Target: flagellar FliJ protein from Helicobacter pullorum, sequence: MLETNFKSILKKQEFLLQARLQLIENTQNAQSLLSQLEESKKIIALQEKILSQSKSQLQNGIININDFISDINRLYLLKLEHNYQEIEALMQIFKIRQNLNEWETLYKDL

Binder: a nanobody, numbered sequentially along the chain, starting sequence: QVQLQESGGGLVQPGGSLRLSCAASGDLSNIAAVGWYRQAPGHQRELVAVKLSSGVTPYTESVKGRFTISRDNARKMVYLQMNSLKPEDTAVYYCNALKILSGAEEADVYDYWGQGTQVTVSS

Predicted starting complex, target first:
Amino acid sequence: MLETNFKSILKKQEFLLQARLQLIENTQNAQSLLSQLEESKKIIALQEKILSQSKSQLQNGIININDFISDINRLYLLKLEHNYQEIEALMQIFKIRQNLNEWETLYKDL
Amino acid sequence: QVQLQESGGGLVQPGGSLRLSCAASGDLSNIAAVGWYRQAPGHQRELVAVKLSSGVTPYTESVKGRFTISRDNARKMVYLQMNSLKPEDTAVYYCNALKILSGAEEADVYDYWGQGTQVTVSS
């Protein structure tokens, strides 16, 4: 009887520790990704300004078409990376939500 | 602390529209996500829509194309525009905010909920 109760308590405490460690990891990942997304917005905005300047320079014969296409391709790749980071951040937020639900359920049982 | 208050629920006919509002107050720094959840009688609370601080807005499949989540930071409001409402959309709708604070060795995660607003879609 007492030994069975101790085993049940220990198993719940072990699960809560694992849930807490997972929550810490997901939280750190989410914050890193959200910070990277803010920096990515700034980089994209700068590249958009570069592309606008490159369009004028192409019209005035200062750069060639290959230089202009290179600037377009760089902007496209930056936006793709940004979109990927947004999806990753969403996944971390959902993992945090799932973890909080499991944590609350076990806490009520204790 | 964050306080959330929903409004805009009510009775509507199938095919109708409602706009839910969530007024937020308190310390709104570090909000990583805001969202709407719903709970029908006899069912578990389920996700309807989430808006990340980055702007990503996933919806549950059954509401895609009909519901739109939006956020007005100046007015501290979160909205859920619900169009083409169906009887299965009948539920209590809850506003949620998830705050994430950085800690090297500890996760500071705060989960805030409103009191809910009833939406009833009835012919």
């Amino acid at each position: 009887m007492l030994e069975t109760n101790f085993k049940s308590i220990l198993k719940k405490q072990e699960f809560l520790l694992q849930a807490r460690l997972q929550l810490i990891e997901n939280t750190q990942n989410a914050q890193s990704l959200l910070s990277q997304l803010e920096e990515s917005k700034k980089i994209i905005a700068l590249q958009e300004k570069i592309l606008s300047q490159s369009k004028s320079q192409l019209q005035n014969g200062i750069i060639n078409i290959n230089d202009f296409i290179s600037d377009i391709n760089r902007l496209y790749l930056l936006k793709l990376e940004h979109n990927y980071q947004e999806i990753e951040a969403l996944m971390q937020i959902f993992k945090i939500r799932q973890n909080l639900n499991e944590w609350e359920t076990l806490y009520k049982d204790l | 602390q964050v306080q959330l208050q929903e409004s805009g629920g009510g009775l509507v006919q199938p095919g109708g529209s409602l706009r839910l509002s969530c007024a937020a107050s308190g310390d709104l720094s570090n909000i990583a996500a805001v969202g709407w959840y719903r709970q029908a009688p006899g069912h578990q609370r389920e996700l309807v829509a989430v808006k990340l601080s980055s702007g990503v807005t996933p919806y549950t499949e059954s509401v895609k194309g009909r519901f739109t989540i939006s956020r007005d930071n100046a007015r501290k409001m979160v909205y859920l525009q619900m169009n083409s409402l169906k009887p299965e959309d009948t539920a209590v709708y809850y506003c949620n905010a998830l705050k994430i604070l950085s800690g090297a060795e500890e996760a500071d995660v705060y989960d805030y909920w409103g009191q809910g607003t009833q939406v009833t879609v009835s012919s």

Nothing here was measured in a laboratory: every structure and every outcome below is the output of a structure prediction model.

### Candidate 1: Asp111Pro

Asp111 sits in the binder's CDR3 loop, and this candidate swaps its acidic side chain for proline's rigid ring. How does it compare with the starting sequence, which is the first working design?

Prediction: the candidate is a poorer predicted binder, so the working design stays as it is. The model cannot settle on a placement against the target for either version. With no contacts to compare, the reason stays open.

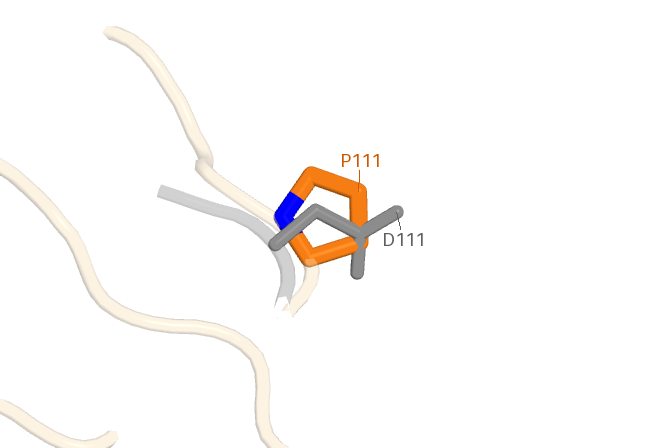
Close-up of Asp111Pro, with the old side chain in gray and the new one in orange; target residues would be blue, but none is close enough to be drawn. Only one of the repeated predictions is pictured each time, with dashes for its possible hydrogen bonds; the description keeps to bonds found in a majority of the models.

### Candidate 2: Leu52Val/Leu98Pro/Asp111Phe

Three substitutions arrive together: one in CDR2 (Leu52Val) and two in CDR3 (Leu98Pro and Asp111Phe). Does the trio help?

Prediction: it scores below the working design, which is kept. Again neither version has a placement the model trusts, so no contact can be said to be lost or gained. Because the three changes come as a set, the drop cannot be pinned on any one of them.

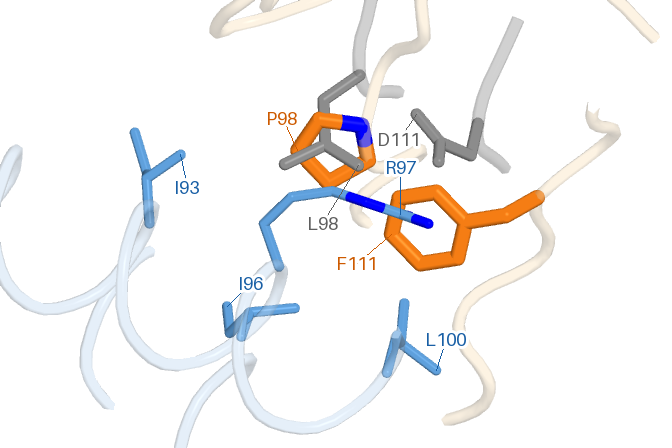
Close-up of Leu98Pro and Asp111Phe near target residues Ile93, Ile96, Arg97 and Leu100.

### Candidate 3: Ser54Gly

Ser54 lies in CDR2. Glycine removes its small polar side chain altogether. What happens?

Prediction: the candidate outperforms the working design in silico and replaces it. Gly54 now has a modelled position, lightly touching His82 and Glu86 of the target. Such slight contact hardly accounts for the gain, and the earlier version offers no reliable contacts for comparison, so the cause is unclear.

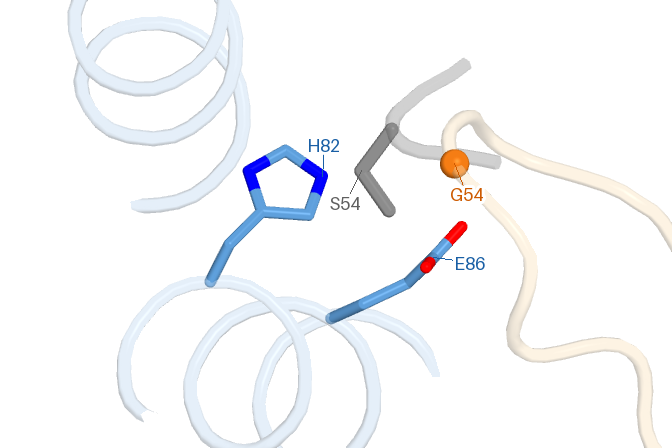
Close-up of Ser54Gly beside target residues His82 and Glu86.

### Candidate 4: Leu52Gln

In the working design, Leu52 of CDR2 faces the target. Glutamine is similar in length but polar. Can it take over?

Prediction: the substitution is predicted to destabilize the complex strongly, and the working design stands. Leu52 had been packing against the target's Leu34, Glu86, Ala89, Leu90 and Ile93; with Gln52, the model no longer finds a dependable placement. A likely reason is that a polar amide is a poor match for a mostly greasy patch.

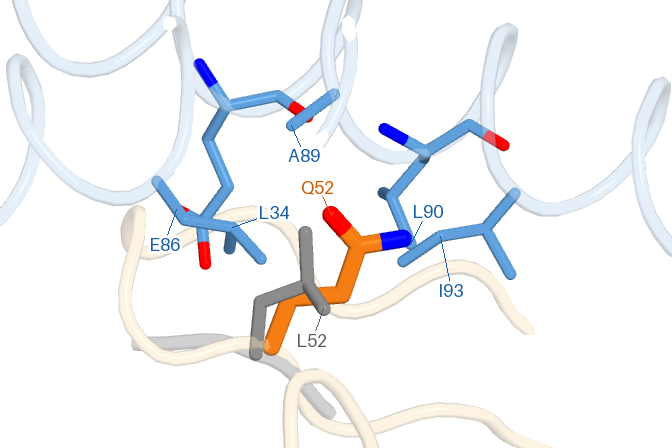
Close-up of Leu52Gln with target residues Leu34, Glu86, Ala89, Leu90 and Ile93.

### Candidate 5: Leu52Ile/Gly54Ser/Val109Ala

Here CDR2 receives Leu52Ile and Gly54Ser, the second restoring the original serine, while CDR3 receives Val109Ala. Is the combination an improvement?

Prediction: yes, it scores above the working design and takes its place. The contacts are mixed. Ile52 keeps only Ile93 from leucine's wider set, and Ala109 keeps Leu100 but gives up Leu23 and Ile96. Ser54, by contrast, packs against Leu37, and its backbone hydrogen-bonds to Lys41. Elsewhere, the binder's Tyr37 gains Arg97 and Leu98 gains Ile96, while Val50, Val56 and Gly103 each lose a contact. The credit belongs to the set, not to any single member.

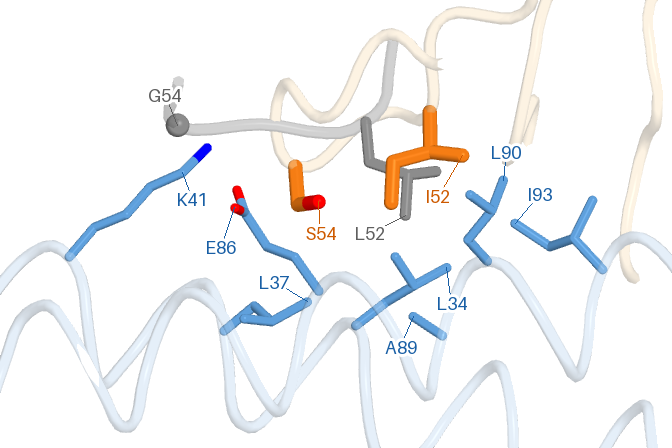
Close-up of Leu52Ile and Gly54Ser with target residues Leu34, Leu37, Lys41, Glu86, Ala89, Leu90 and Ile93.

### Candidate 6: Val50Leu/Ser54Lys

Both positions are in CDR2. Val50 lies at the edge of contact with the target's Leu90 and Phe94, and Ser54 is the residue just restored. Do larger side chains suit them?

Prediction: the candidate falls far below the working design, which is retained. Ser54's packing on Leu37 and its backbone hydrogen bond to Lys41 disappear along with any trustworthy placement. The added bulk may be hard to accommodate, but the pair does not show which substitution does the harm.

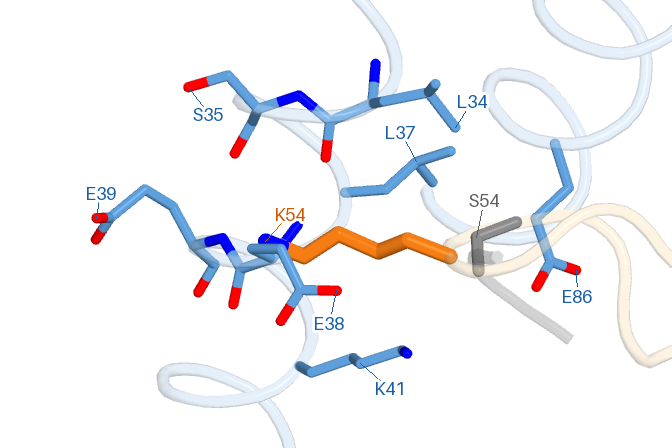
Close-up of Ser54Lys with target residues including Leu34, Leu37, Lys41 and Glu86.

### Candidate 7: Asn96Asp

Asn96, in CDR3, hydrogen-bonds to the target's Arg97. Aspartate is nearly the same size but carries a negative charge. Does the charge pay off?

Prediction: the candidate is a poorer predicted binder, and the working design is unchanged. This is surprising, since the hydrogen bond becomes a salt bridge with the same arginine. On paper the contact looks at least as good, so the contacts do not explain the result.

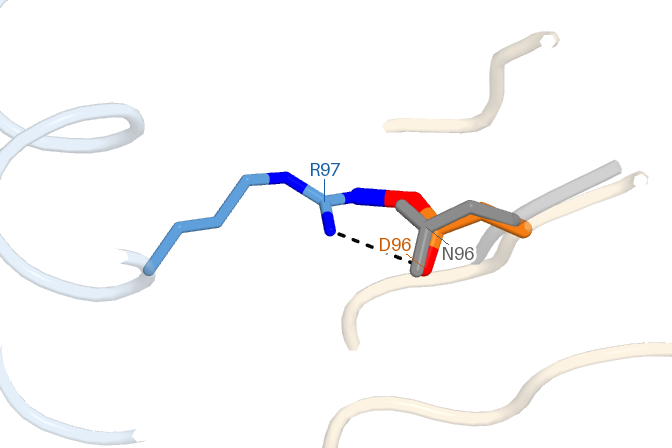
Close-up of Asn96Asp facing target residue Arg97.

### Candidate 8: Val56Tyr

Val56 of CDR2 packs against the target's Glu86. Tyrosine is much larger, aromatic and partly polar. Is there use for it here?

Prediction: the substitution is predicted to stabilize the complex, and it enters the working design. Tyr56 keeps Glu86 and adds Leu90, plausibly because its larger ring covers more surface. Two further contacts appear in CDR3: Leu98 packs on Arg97, and Ala107 makes a backbone hydrogen bond to Arg20.

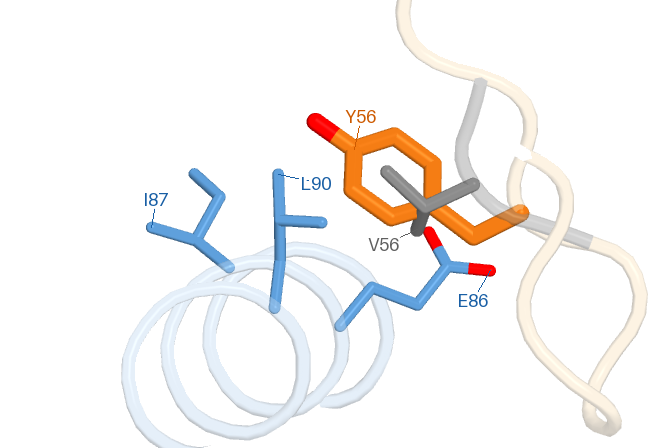
Close-up of Val56Tyr with target residues Glu86, Ile87 and Leu90.

### Candidate 9: Asp108Glu

Asp108, in CDR3, forms a salt bridge with the target's Arg20. Glutamate keeps the charge but is one carbon longer. Does the difference matter?

Prediction: hardly at all; the candidate scores level with the working design, which stays in place. Yet the salt bridge is gone, and so is the neighbouring backbone hydrogen bond from Ala107 to Arg20. The inference is that contacts with Arg20 add little to the predicted binding.

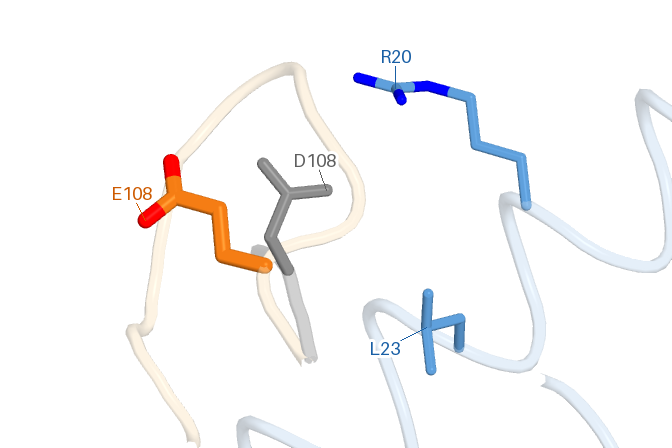
Close-up of Asp108Glu with target residues Arg20 and Leu23.

### Candidate 10: Glu105Ser

Glu105 sits in CDR3 without any lasting contact to the target. What follows from trading its charge for a small hydroxyl?

Prediction: the modelled interaction is about as strong as before, and the working design is not replaced. Ser105 makes no lasting contact either, which fits a position away from the interface. The one recorded change is elsewhere, where Ile52 now packs on Leu34.

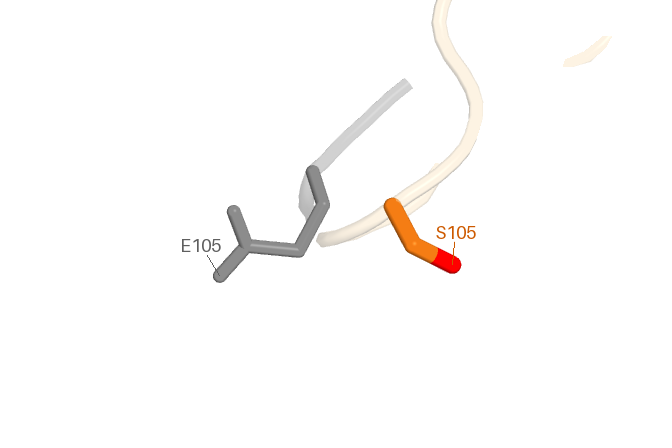
Close-up of Glu105Ser, with no target residue close enough to be drawn.

### Candidate 11: Asn96Asp

This is the same substitution as in candidate 7, now tried in a working design that carries Tyr56. Does the new background change the answer?

Prediction: this time the candidate is roughly equal to the working design, which is still kept. Once more the hydrogen bond to Arg97 becomes a salt bridge, while Ala107 loses its packing on Thr27. Across both backgrounds, the added charge brings no predicted gain, and the contacts do not say why.

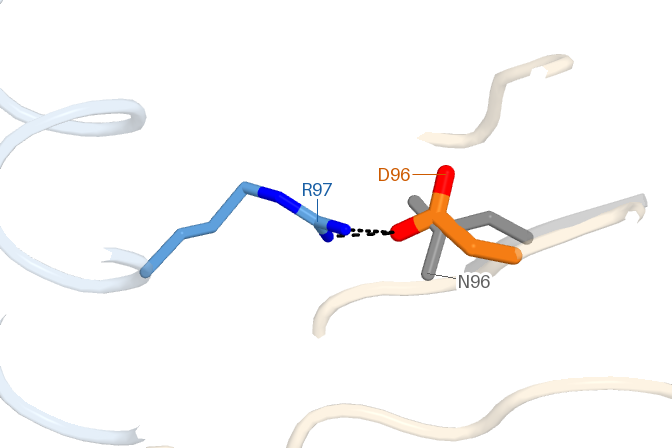
Close-up of Asn96Asp, in the Tyr56 background, facing target residue Arg97.

### Candidate 12: Leu101Ile

Leu101 of CDR3 lies just within reach of the target's Thr27. Does moving the branch point of this greasy side chain alter anything?

Prediction: there is no real change in the predicted binding, and the working design remains. Ile101 meets Thr27 as lightly as leucine did. The two side chains match in size and polarity, so a neutral result is unsurprising.

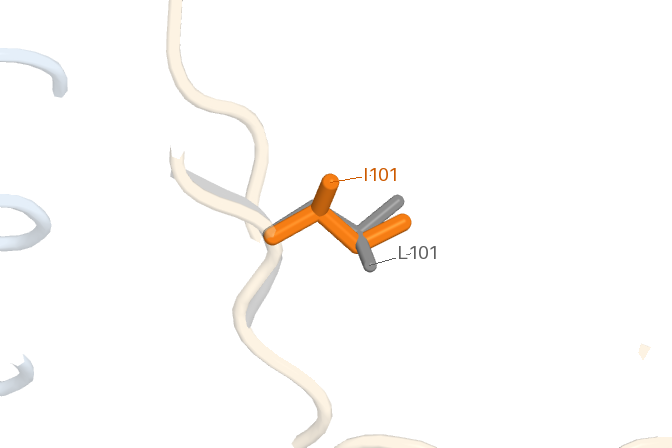
Close-up of Leu101Ile, with no target residue close enough to be drawn.

### Candidate 13: Tyr56Lys

Tyr56 packs on Glu86 and Leu90 of the target. Lysine could offer a positive charge near that glutamate. Is it a fair exchange?

Prediction: the candidate underperforms in silico, and Tyr56 stays. Lys56 still packs on both residues and even gains a hydrogen bond to Asn83. Val50, Ile52 and Asp111 also pick up contacts, but Leu98 loses its packing on Ile93 and Arg97. Losing the aromatic ring may cost more than the new hydrogen bond returns.

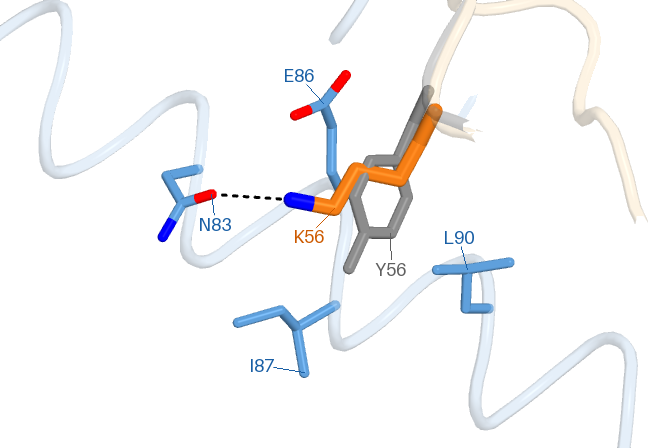
Close-up of Tyr56Lys with target residues Asn83, Glu86, Ile87 and Leu90.

### Candidate 14: Ser54His/Asn96Thr/Ala107Thr

One CDR2 substitution joins two in CDR3, and all three positions touch the target. Can they change at once?

Prediction: the complex is predicted to be far less stable, so the working design holds. Before the change, Ser54 packs on Leu37 and bonds through its backbone to Lys41, Asn96 hydrogen-bonds to Arg97, and Ala107 contacts Arg20, Ile24 and Thr27. Afterwards no reliable placement remains. All three replacements are bulkier or differently shaped, but their separate effects are unknown.

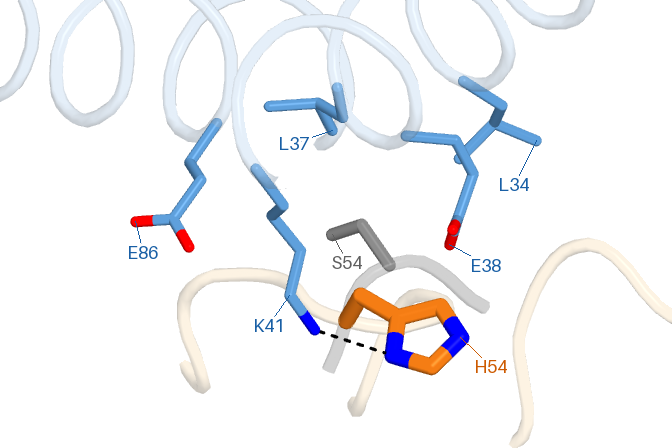
Close-up of Ser54His with target residues Leu34, Leu37, Glu38, Lys41 and Glu86.

### Candidate 15: Ala32Tyr/Glu105Ser

Ala32, in CDR1, only brushes the target's Leu34 and Ile93. It becomes tyrosine, while Glu105Ser returns from candidate 10. What does the pair do?

Prediction: the modelled interaction gets stronger, and both substitutions join the working design. Tyr32 packs on Ala30, Leu34 and Ile93, and its side chain hydrogen-bonds to the backbone of Ala89. Ile52 and Ser102 gain packing too, though Tyr56 loses Leu90 and Leu98 loses Ile96 and Arg97. Since Glu105Ser alone was neutral, the gain probably comes from the large, aromatic Tyr32.

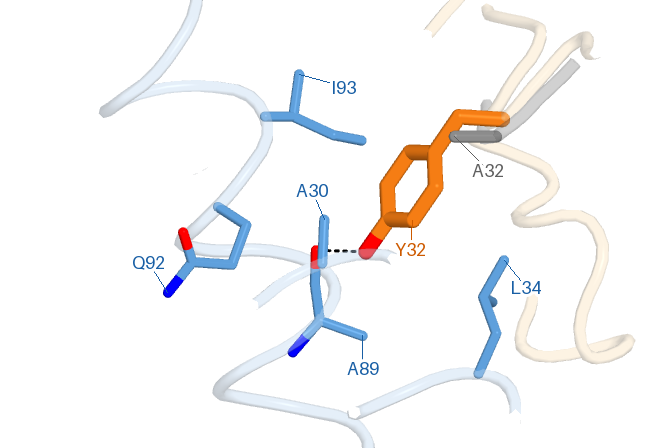
Close-up of Ala32Tyr with target residues Ala30, Leu34, Ala89, Gln92 and Ile93.

### Candidate 16: Ala109Trp

Ala109 in CDR3 packs against the target's Leu100. Would the largest aromatic side chain do more?

Prediction: it scores far below the working design, which keeps its alanine. Trp109 actually touches more of the target, namely Thr27, Ala30, Gln31, Leu34, Ile93 and Ile96, but the binder now sits differently. Tryptophan is probably too big for the original arrangement, and the wider contact does not make up for that.

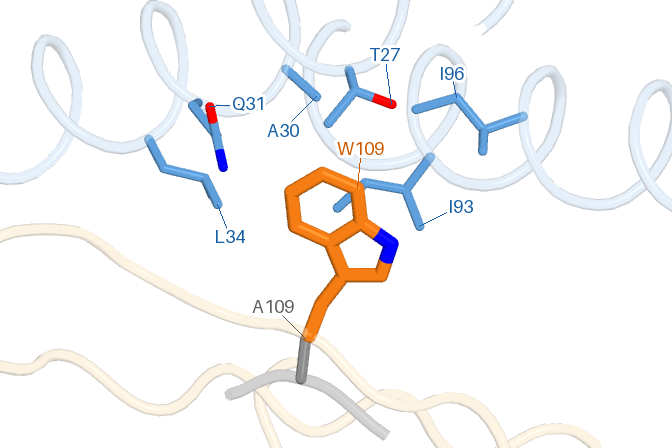
Close-up of Ala109Trp with target residues Thr27, Ala30, Gln31, Leu34, Ile93 and Ile96.

### Candidate 17: Ala104Glu

Ala104 is a CDR3 residue with no lasting contact to the target. Does a long, charged side chain find a partner?

Prediction: it does not, and the candidate performs on a par with the working design, which carries on unchanged. Glu104 makes no lasting contact. Nearby, Ser102 exchanges its packing on Thr27 for packing on Gln31, with no visible effect on the outcome.

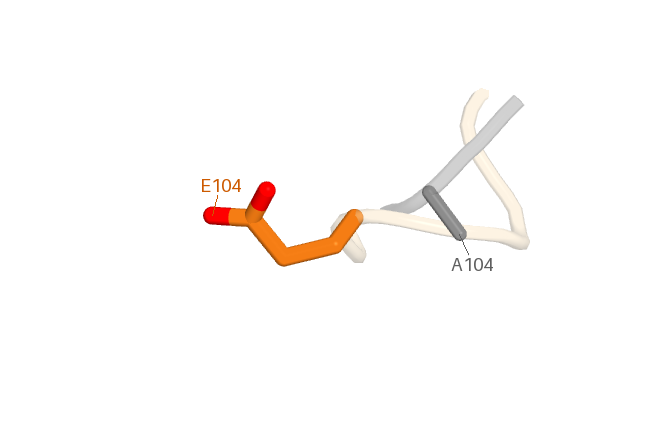
Close-up of Ala104Glu, with no target residue close enough to be drawn.

### Candidate 18: Ala33Val/Ser53Met/Asp111Gln

The changes span CDR1, CDR2 and CDR3. Ala33 packs on the target's Ile93, Ser53 skims Leu34, and Asp111 forms a salt bridge with Arg97. Does the interface tolerate all three?

Prediction: the candidate is a far poorer predicted binder, and the working design stands. The model loses its confident placement and these contacts with it. Uncharged glutamine cannot replace the salt bridge, which may contribute, but the grouping hides each substitution's share.

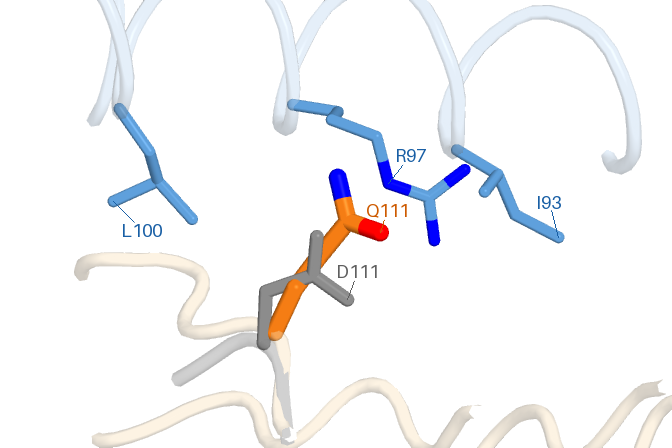
Close-up of Asp111Gln with target residues Ile93, Arg97 and Leu100.

### The resulting design

The best design is the one adopted at candidate 15. It differs from the start by Ala32Tyr, Leu52Ile, Val56Tyr, Glu105Ser and Val109Ala, scores far above it, and has a confidently modelled interface. Its sequence: QVQLQESGGGLVQPGGSLRLSCAASGDLSNIYAVGWYRQAPGHQRELVAVKISSGYTPYTESVKGRFTISRDNARKMVYLQMNSLKPEDTAVYYCNALKILSGASEADAYDYWGQGTQVTVSS

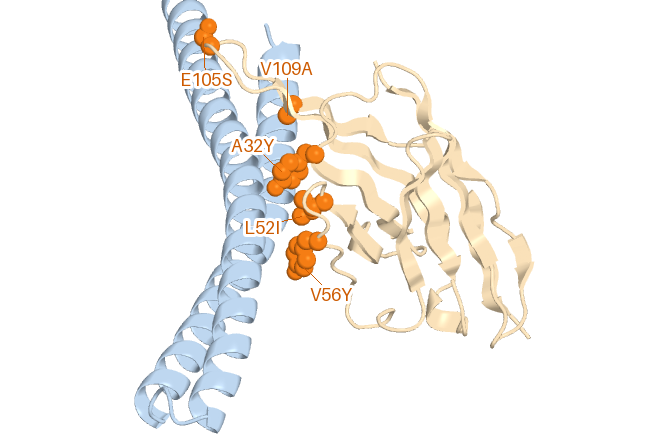
The whole final complex, with the target in pale blue, the binder in pale orange and the side chains that differ from the start as orange spheres.

### What this target wants from a binder

The predictions favor a binder that covers a greasy helical patch, centred on the target's Leu34, Leu90 and Ile93, and also engages Arg97. Position 52 needs a greasy side chain: leucine and isoleucine both serve, while glutamine alone is strongly unfavorable. Tyrosine suits positions 32 and 56. At 56 it outscores both valine and lysine; at 32 the evidence is good but indirect.

Small residues look best at 54, where glycine and serine both appear in improved designs. Lysine and histidine appear there only in groups that fare badly. Position 109 accepts alanine, but tryptophan displaces the binder.

Near Arg97, the predictions favor keeping Asn96 and Asp111. Aspartate at 96 never helps, despite its salt bridge. At 111, proline alone is unfavorable, while phenylalanine and glutamine were tried only in losing groups.

Positions 101, 104, 105 and 108 tolerate the single changes tried, so they offer little leverage. Above all, avoid judging a substitution by its contacts alone: Asp96 and Trp109 both seem to gain at the interface, yet neither improves the predicted binding.